Nanobody substitutions against an SMI1/KNR4 family protein

The target, a bacterial SMI1/KNR4 family protein: MEQLLTKTELPEWFSYPRKFLRIVEQNLLNFDPWIILEGERLRDHYTGLKKRYPYRDIVPFARREDNDDIMCWDKNNPHEVIIIHDFASEGYEYVGKFDSFWDWIRAAVEATIEYDE

The starting nanobody: EVQLVESGGGLVQAGGSLRLSCAASGFKFKFAVMGWYRQAPGKQRVVVASINLNDITDYSNSVKGRFTISRDNAKNTVYLQMNSLKPEDTAVYYCAKNMGFGPPRSTGEVTYWGQGTQVTVSS

Folding the sequences together gives this model.
């Protein structure tokens, strides 16, 4: 099973950013409580999000392990990353965004630092 | 060390206004969901207002239209503008840093508390 979603699995509007691929290639996948999704877990989340929120064009890439917050790329805001609270009722799933993937990385590192305390 | 320091409390007549401030340090303020909570004598501490990293706000029904939460990321400060104050707004008000990104529903989502500032509204 491929580590990430393949071209045939990905929607036509999306390709992985180079910066994200570099993080994955370096095995920088765990920012406890955040984790970058891979393999079967990634596909389970992608399928689940499409089922629960069919009106959204999103691709998940990370989640918090202590709640149901999922980081996604969004077709309608391609340079941002958005936070989806999975399993929320319709209209309550969007809970915020970061201005870029790197802004999320900065926040994930800060969360790891704070979590250990 | 995380620190949250509230100021601006005091005694005010019903119908008056107060502005609370909370100076934050020891964490990356711009990524945090910040909130104001209050605890009246003999009552549980409850959420009053919250503001997320994108300035999306949420208010309890008892304060909607009267209170406004805001943040200044350059000063690492969150504010609560309290207008049209009522005696039932009398409480210790606490600044809080929350763990998640959604609007808080309870105290269980708070990772750090301030020491609190007393607000007393006389009739």
């Amino acid at each position: 099973m491929e580590q990430l979603l393949t071209k045939t699995e990905l929607p036509e509007w999306f390709s992985y950013p180079r910066k994200f691929l570099r993080i994955v290639e370096q095995n920088l996948l765990n920012f406890d409580p955040w984790i970058i999704l891979e393999g079967e877990r990634l596909r389970d989340h992608y399928t689940g999000l499409k089922k629960r929120y069919p009106y959204r064009d999103i691709v998940p890439f990370a989640r918090r392990e202590d709640n149901d917050d999922i980081m996604c790329w969004d077709k309608n805001n391609p340079h941002e990353v958005i936070i989806i609270h999975d399993f929320a009722s319709e209209g309550y799933e969007y809970v915020g965004k970061f201005d870029s993937f790197w802004d999320w990385i900065r926040a994930a590192v800060e969360a790891t630092i704070e979590y250990d305390e | 060390e995380v620190q949250l320091v509230e100021s601006g409390g005091g005694l005010v007549q019903a119908g008056g206004s107060l502005r609370l401030s909370c100076a934050a340090s020891g964490f990356k303020f711009k990524f945090a969901v910040m909130g104001w909570y209050r605890q009246a004598p003999g009552k549980q501490r409850v959420v009053v207002a919250s503001i997320n990293l994108n300035d999306i706000t949420d208010y309890s029904n008892s304060v909607k239209g009267r209170f406004t939460i805001s943040r200044d990321n350059a000063k690492n400060t969150v504010y609560l503008q309290m207008n049209s104050l009522k005696p039932e707004d009398t409480a210790v008000y606490y600044c809080a840093k929350n763990m998640g990104f959604g609007p808080p529903r309870s105290t269980g989502e708070v990772t750090y508390w301030g020491q609190g500032t007393q607000v007393t509204v006389s009739s």

The site on the target combined helical residues (D103, R106, A107, E110, A111, E114), strand residues (W34, R64, I83, V95, G96, K97, F98) and the loop residues Y94 and D116. Numbering runs sequentially along each chain, with no antibody scheme. All structures and outcomes described here were computed, not measured. Each step made one substitution in the current lead, the best nanobody so far, which at first was the starting sequence.

Step 1 was F31E in CDR1, where the phenylalanine lay against target F98, R106, A107 and E110. The substitution was predicted to be harmful and was dropped. The variant could not be placed reliably on the target, probably because a carboxylate is a poor partner for nonpolar F98 and A107 and would repel E110.

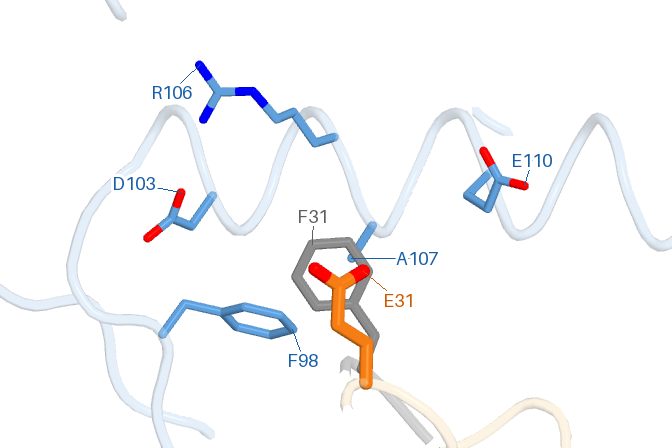
F31E, with the old side chain in gray, the new one in orange, and target F98, D103, R106, A107 and E110 in blue. These views use one predicted model apiece and draw its polar contacts as dashes; the description keeps to bonds found in a majority of the models.

Step 2, F101V, replaced a CDR3 ring that rested on target W34, I83, V95 and F98. The prediction was harmful, so F101 stayed. No dependable binding mode emerged. Valine is also hydrophobic, but it was likely too short to cover this patch.

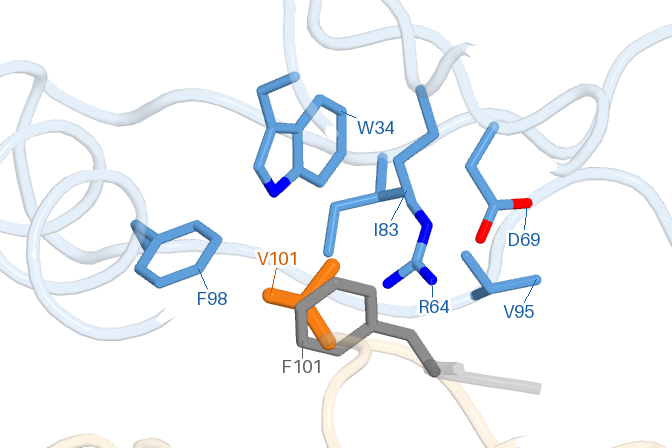
F101V among target W34, I83, V95 and F98.

In step 3, L53S changed a CDR2 leucine that leaned on target F98. It was predicted to do harm and was set aside. The modelled complex was uncertain, but a small polar serine would plausibly leave part of that aromatic ring uncovered.

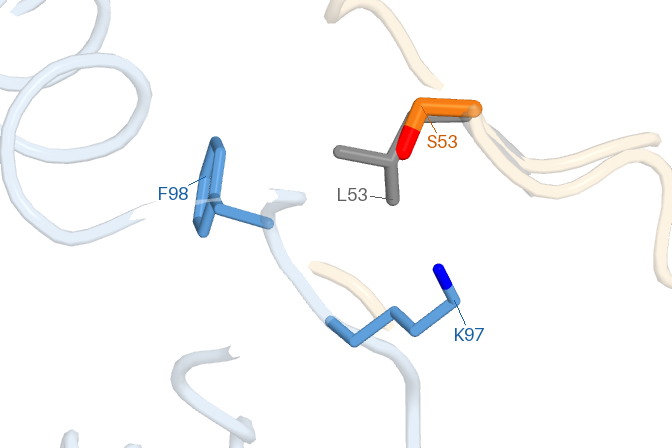
L53S, overlaid on the earlier pose, beside target K97 and F98.

Step 4 made A32W in CDR1, where alanine had no lasting contact with the target. The substitution was predicted to be harmful and was not kept. With no trustworthy placement of the variant, the contacts offered no explanation.

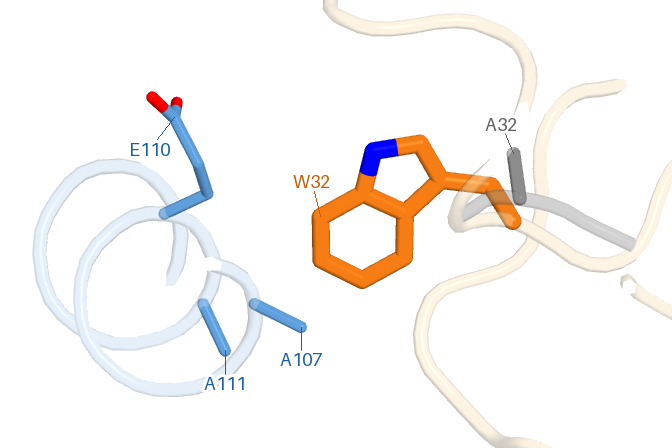
A32W near target A107, E110 and A111.

Step 5, K97Y, altered the nanobody's own K97, a CDR3 lysine that formed a salt bridge with target E114. Tyrosine was predicted to be harmful, and lysine remained. The variant's position was unresolved, and losing the charge pair was the likely cause.

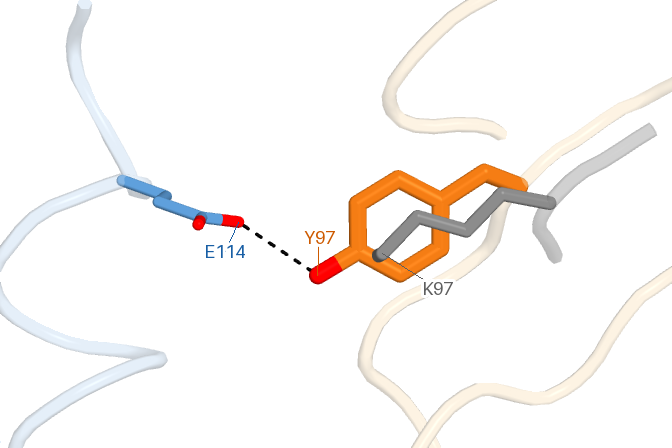
Nanobody K97Y opposite target E114.

Step 6 was F31D, at the ring that met target F98, R106, A107 and E110. This was computed to be harmful and was discarded. Like glutamate, aspartate gave no convincing complex, suggesting that an acid of either length could not stand in for the ring.

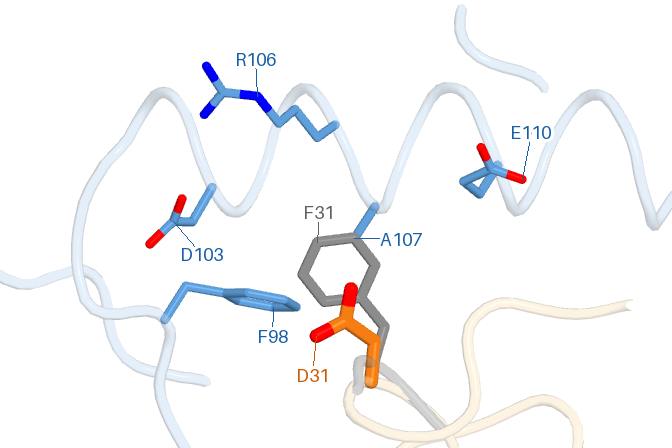
F31D with target F98, R106, A107 and E110.

In step 7, N52F replaced a CDR2 asparagine that hydrogen bonded to the backbone of target V95. The predicted effect was harmful, leaving the current lead as it was. No reliable arrangement was found. A phenyl ring cannot make that bond, and its bulk may also have been hard to accommodate.

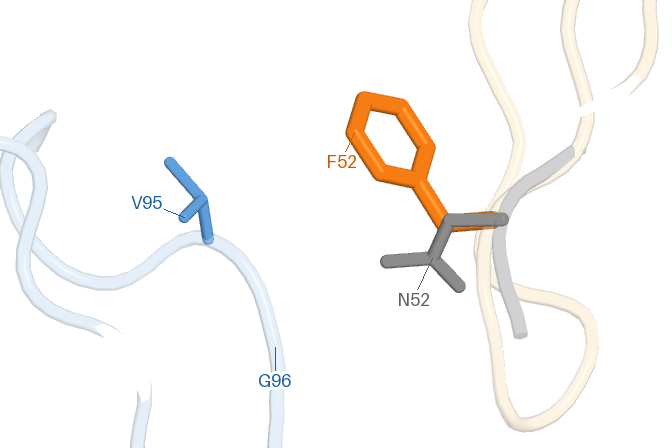
N52F, overlaid on the earlier pose, next to target V95 and G96.

Step 8, M99R, changed a CDR3 methionine that only grazed target R64. It was predicted to be helpful, and the variant became the current lead. The arginine brushed both R64 and D66 of the target. Attraction to the acidic D66 may have contributed, though such light contacts explained little.

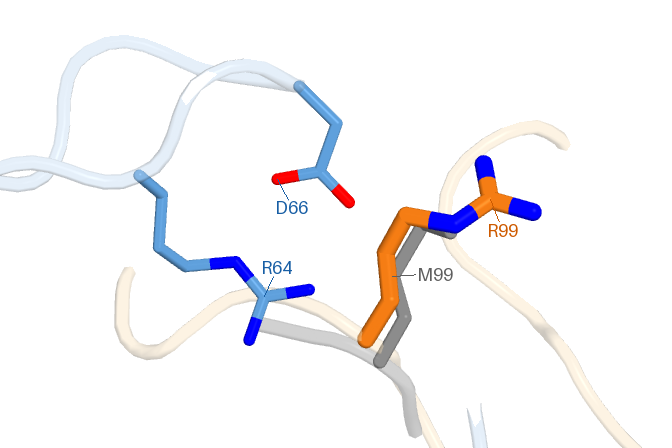
M99R near target R64 and D66.

Step 9 made N54T in CDR2, where asparagine hydrogen bonded to the backbone of target K97. Threonine was predicted to be very harmful and was rejected. The nanobody had no well-defined placement. Threonine can form hydrogen bonds, but its shorter, branched side chain probably could not reproduce the amide's geometry.

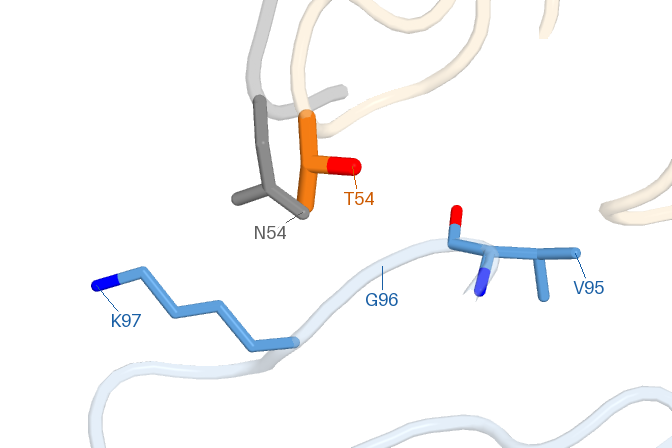
N54T alongside target V95, G96 and K97.

Step 10 was K28L, at a CDR1 lysine lying against target E110. Predicted to be helpful, it joined M99R in the current lead. Leucine contacted target R106 as well as E110. Elsewhere, nanobody F31 traded target E110 for D103, nanobody T111 gained packing and a hydrogen bond with target E114, and nanobody F101 lost its packing and backbone hydrogen bond with target D69. Leucine may have suited the carbon stems of R106 and E110 while removing a positive charge near the arginine.

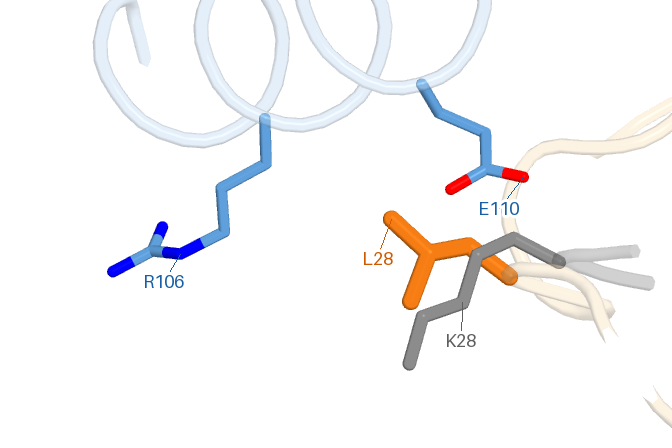
K28L beside target R106 and E110.

In step 11, N52T exchanged the asparagine bonded to the backbone of target V95. The substitution was predicted to be harmful, so N52 was retained. Threonine made no persistent target contact. Nanobody N54 gained contact with target G96, while nanobody T111 lost its hydrogen bond to target E114. Together with N52F, this suggested that the amide's bond to the strand mattered.

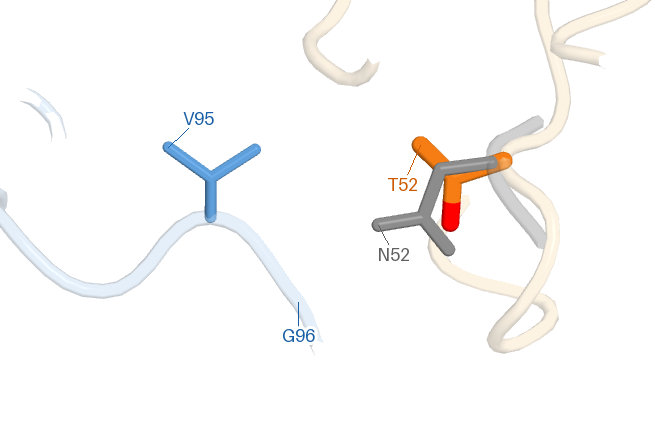
N52T next to target V95 and G96.

Step 12, N54P, replaced an asparagine that now both rested on target K97 and bonded to its backbone. The prediction was strongly harmful, and proline was dropped. No credible complex was obtained. Proline cannot donate a hydrogen bond and may also have distorted CDR2.

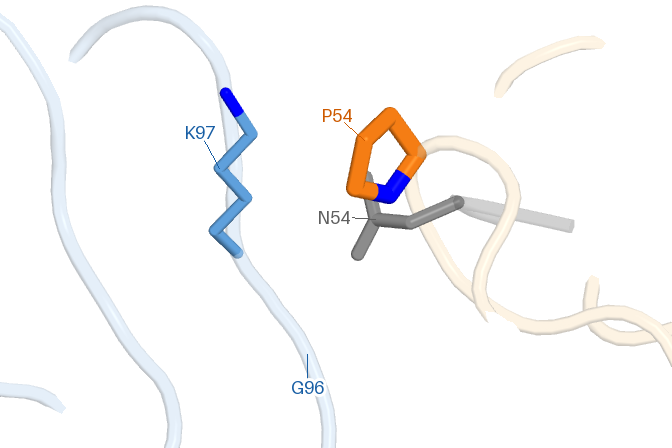
N54P with target G96 and K97.

Step 13 made F31L, where the ring in the current lead touched target F98, D103 and A107. Leucine was predicted to be harmful and went no further. It kept F98 and D103 but lost A107, and the hydrogen bond from nanobody T111 to target E114 disappeared. Hydrophobicity alone seemed insufficient without the ring's breadth.

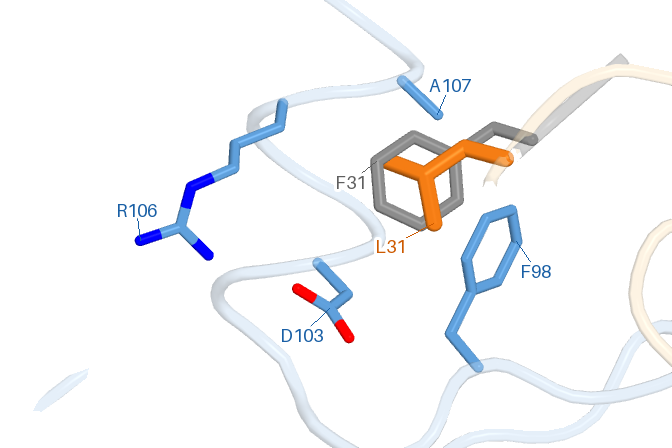
F31L among target F98, D103, R106 and A107.

Step 14 was F27S, at a CDR1 phenylalanine with only a glancing contact to target E110. Harm was predicted, and F27 stayed. Serine held no regular contact with the target, and nanobody T111 lost both its packing and its bond with target E114. The ring may have supported the shape of CDR1, since its direct contact hardly accounted for the result.

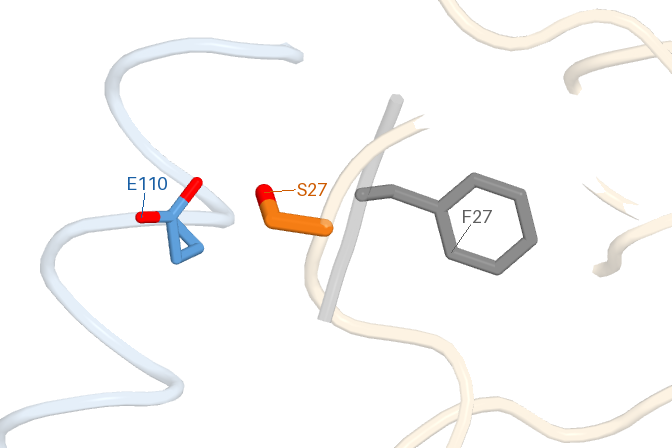
F27S near target E110.

In step 15, N54L changed the asparagine that lay against target K97 and bonded to its backbone. It was predicted to be severely harmful and was not adopted. The binding mode was again undetermined. Leucine is close to asparagine in size, so the three replacements together pointed to a need for the amide, or for a loop shape that asparagine permits.

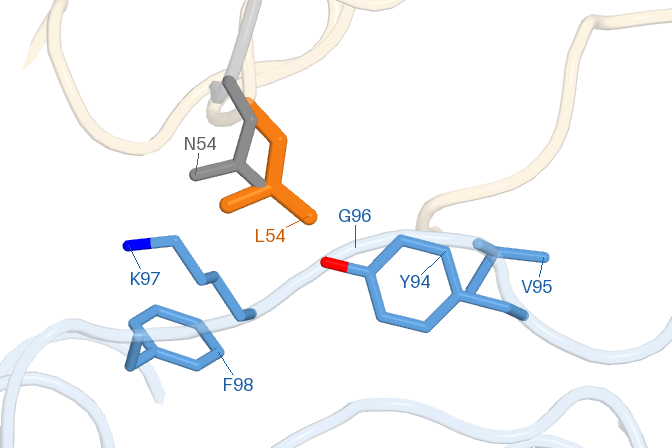
N54L, overlaid on the earlier pose, along target Y94 to F98.

Step 16 applied A32W to the current lead, now carrying K28L+M99R, in which alanine still lacked a stable target contact. This time it was predicted to be helpful and was carried forward. Tryptophan lay across target A107, E110 and A111 and hydrogen bonded to E110. The backbone of nanobody L28 also bonded to E110, while nanobody T111 gave up its packing and bond with target E114. The two small alanines likely left room for a broad ring on the helix. The contrast with step 4 suggested dependence on K28L, M99R or both, which no variant separated.

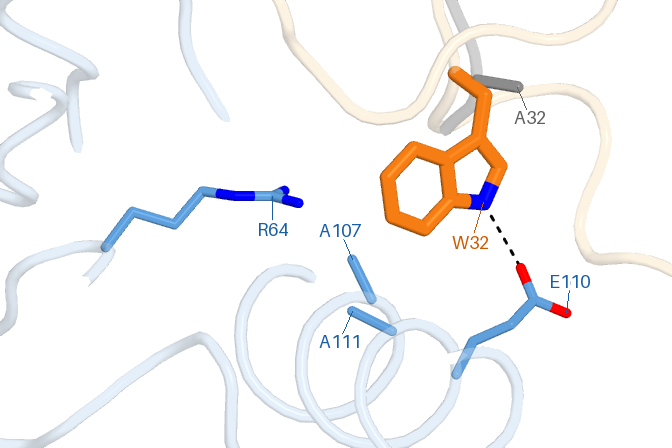
A32W with target R64, A107, E110 and A111.

Step 17, W32L, replaced the tryptophan that covered target A107, E110 and A111 and bonded to E110. The predicted effect was very harmful, so W32 remained. Leucine made no sustained target contact, and the backbone bond from nanobody L28 to target E110 was lost. Like alanine, it presumably lacked the indole's reach and hydrogen bond donor.

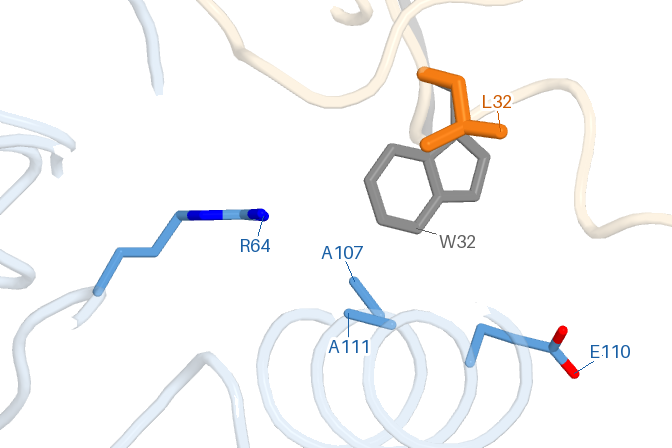
W32L near target A107, E110 and A111.

Step 18 made T111K in CDR3, where threonine by now only skimmed target E114. Lysine was predicted to be helpful and entered the current lead. It lay against target E114, hydrogen bonded to that residue's backbone and formed a salt bridge with target D116. Its length and positive charge probably suited this acidic edge of the site.

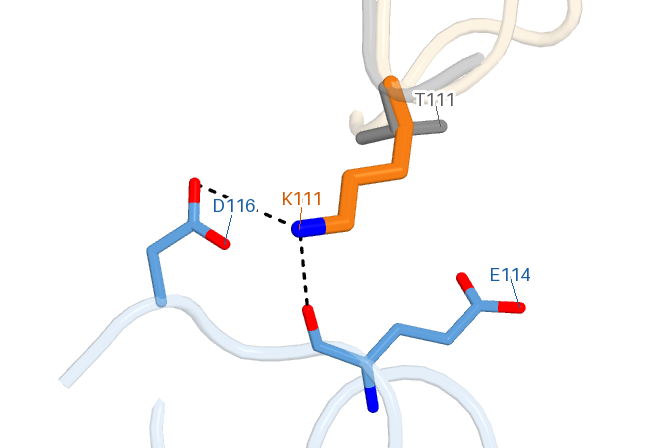
T111K beside target E114 and D116.

The best design overall carried K28L+A32W+M99R+T111K and was predicted to be far better than the starting nanobody.

Its sequence: EVQLVESGGGLVQAGGSLRLSCAASGFLFKFWVMGWYRQAPGKQRVVVASINLNDITDYSNSVKGRFTISRDNAKNTVYLQMNSLKPEDTAVYYCAKNRGFGPPRSTGEVKYWGQGTQVTVSS

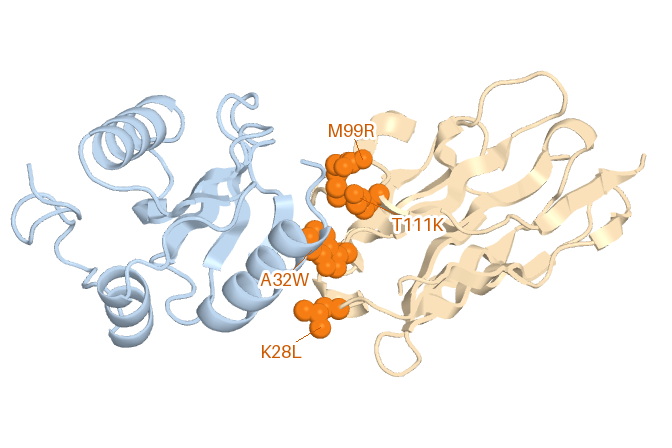
The whole final complex, with the target in pale blue, the nanobody in pale orange and the side chains of K28L+A32W+M99R+T111K as orange spheres.

Against this target, the predictions favored large nonpolar side chains over the strands and helix. Nanobody F101 covered target W34, I83 and F98, nanobody F31 and L53 shared target F98, and nanobody L28 met target R106 and E110. Tryptophan at nanobody position 32 suited the surface around target A107 and A111, but was favored only in the design already carrying K28L+M99R.

The predictions also favored asparagines at nanobody positions 52 and 54, bonding to the backbone of target V95 and K97. Lysines at nanobody positions 97 and 111 paired with target E114 and D116, and arginine was preferred to methionine at position 99, whose backbone bonded to target R64 in the final model. The substitutions to avoid were acids or leucine at 31, smaller side chains at 27, 53 or 101, loss of the charge at 97 or the amide at 52, and above all replacing N54 or exchanging W32 for leucine.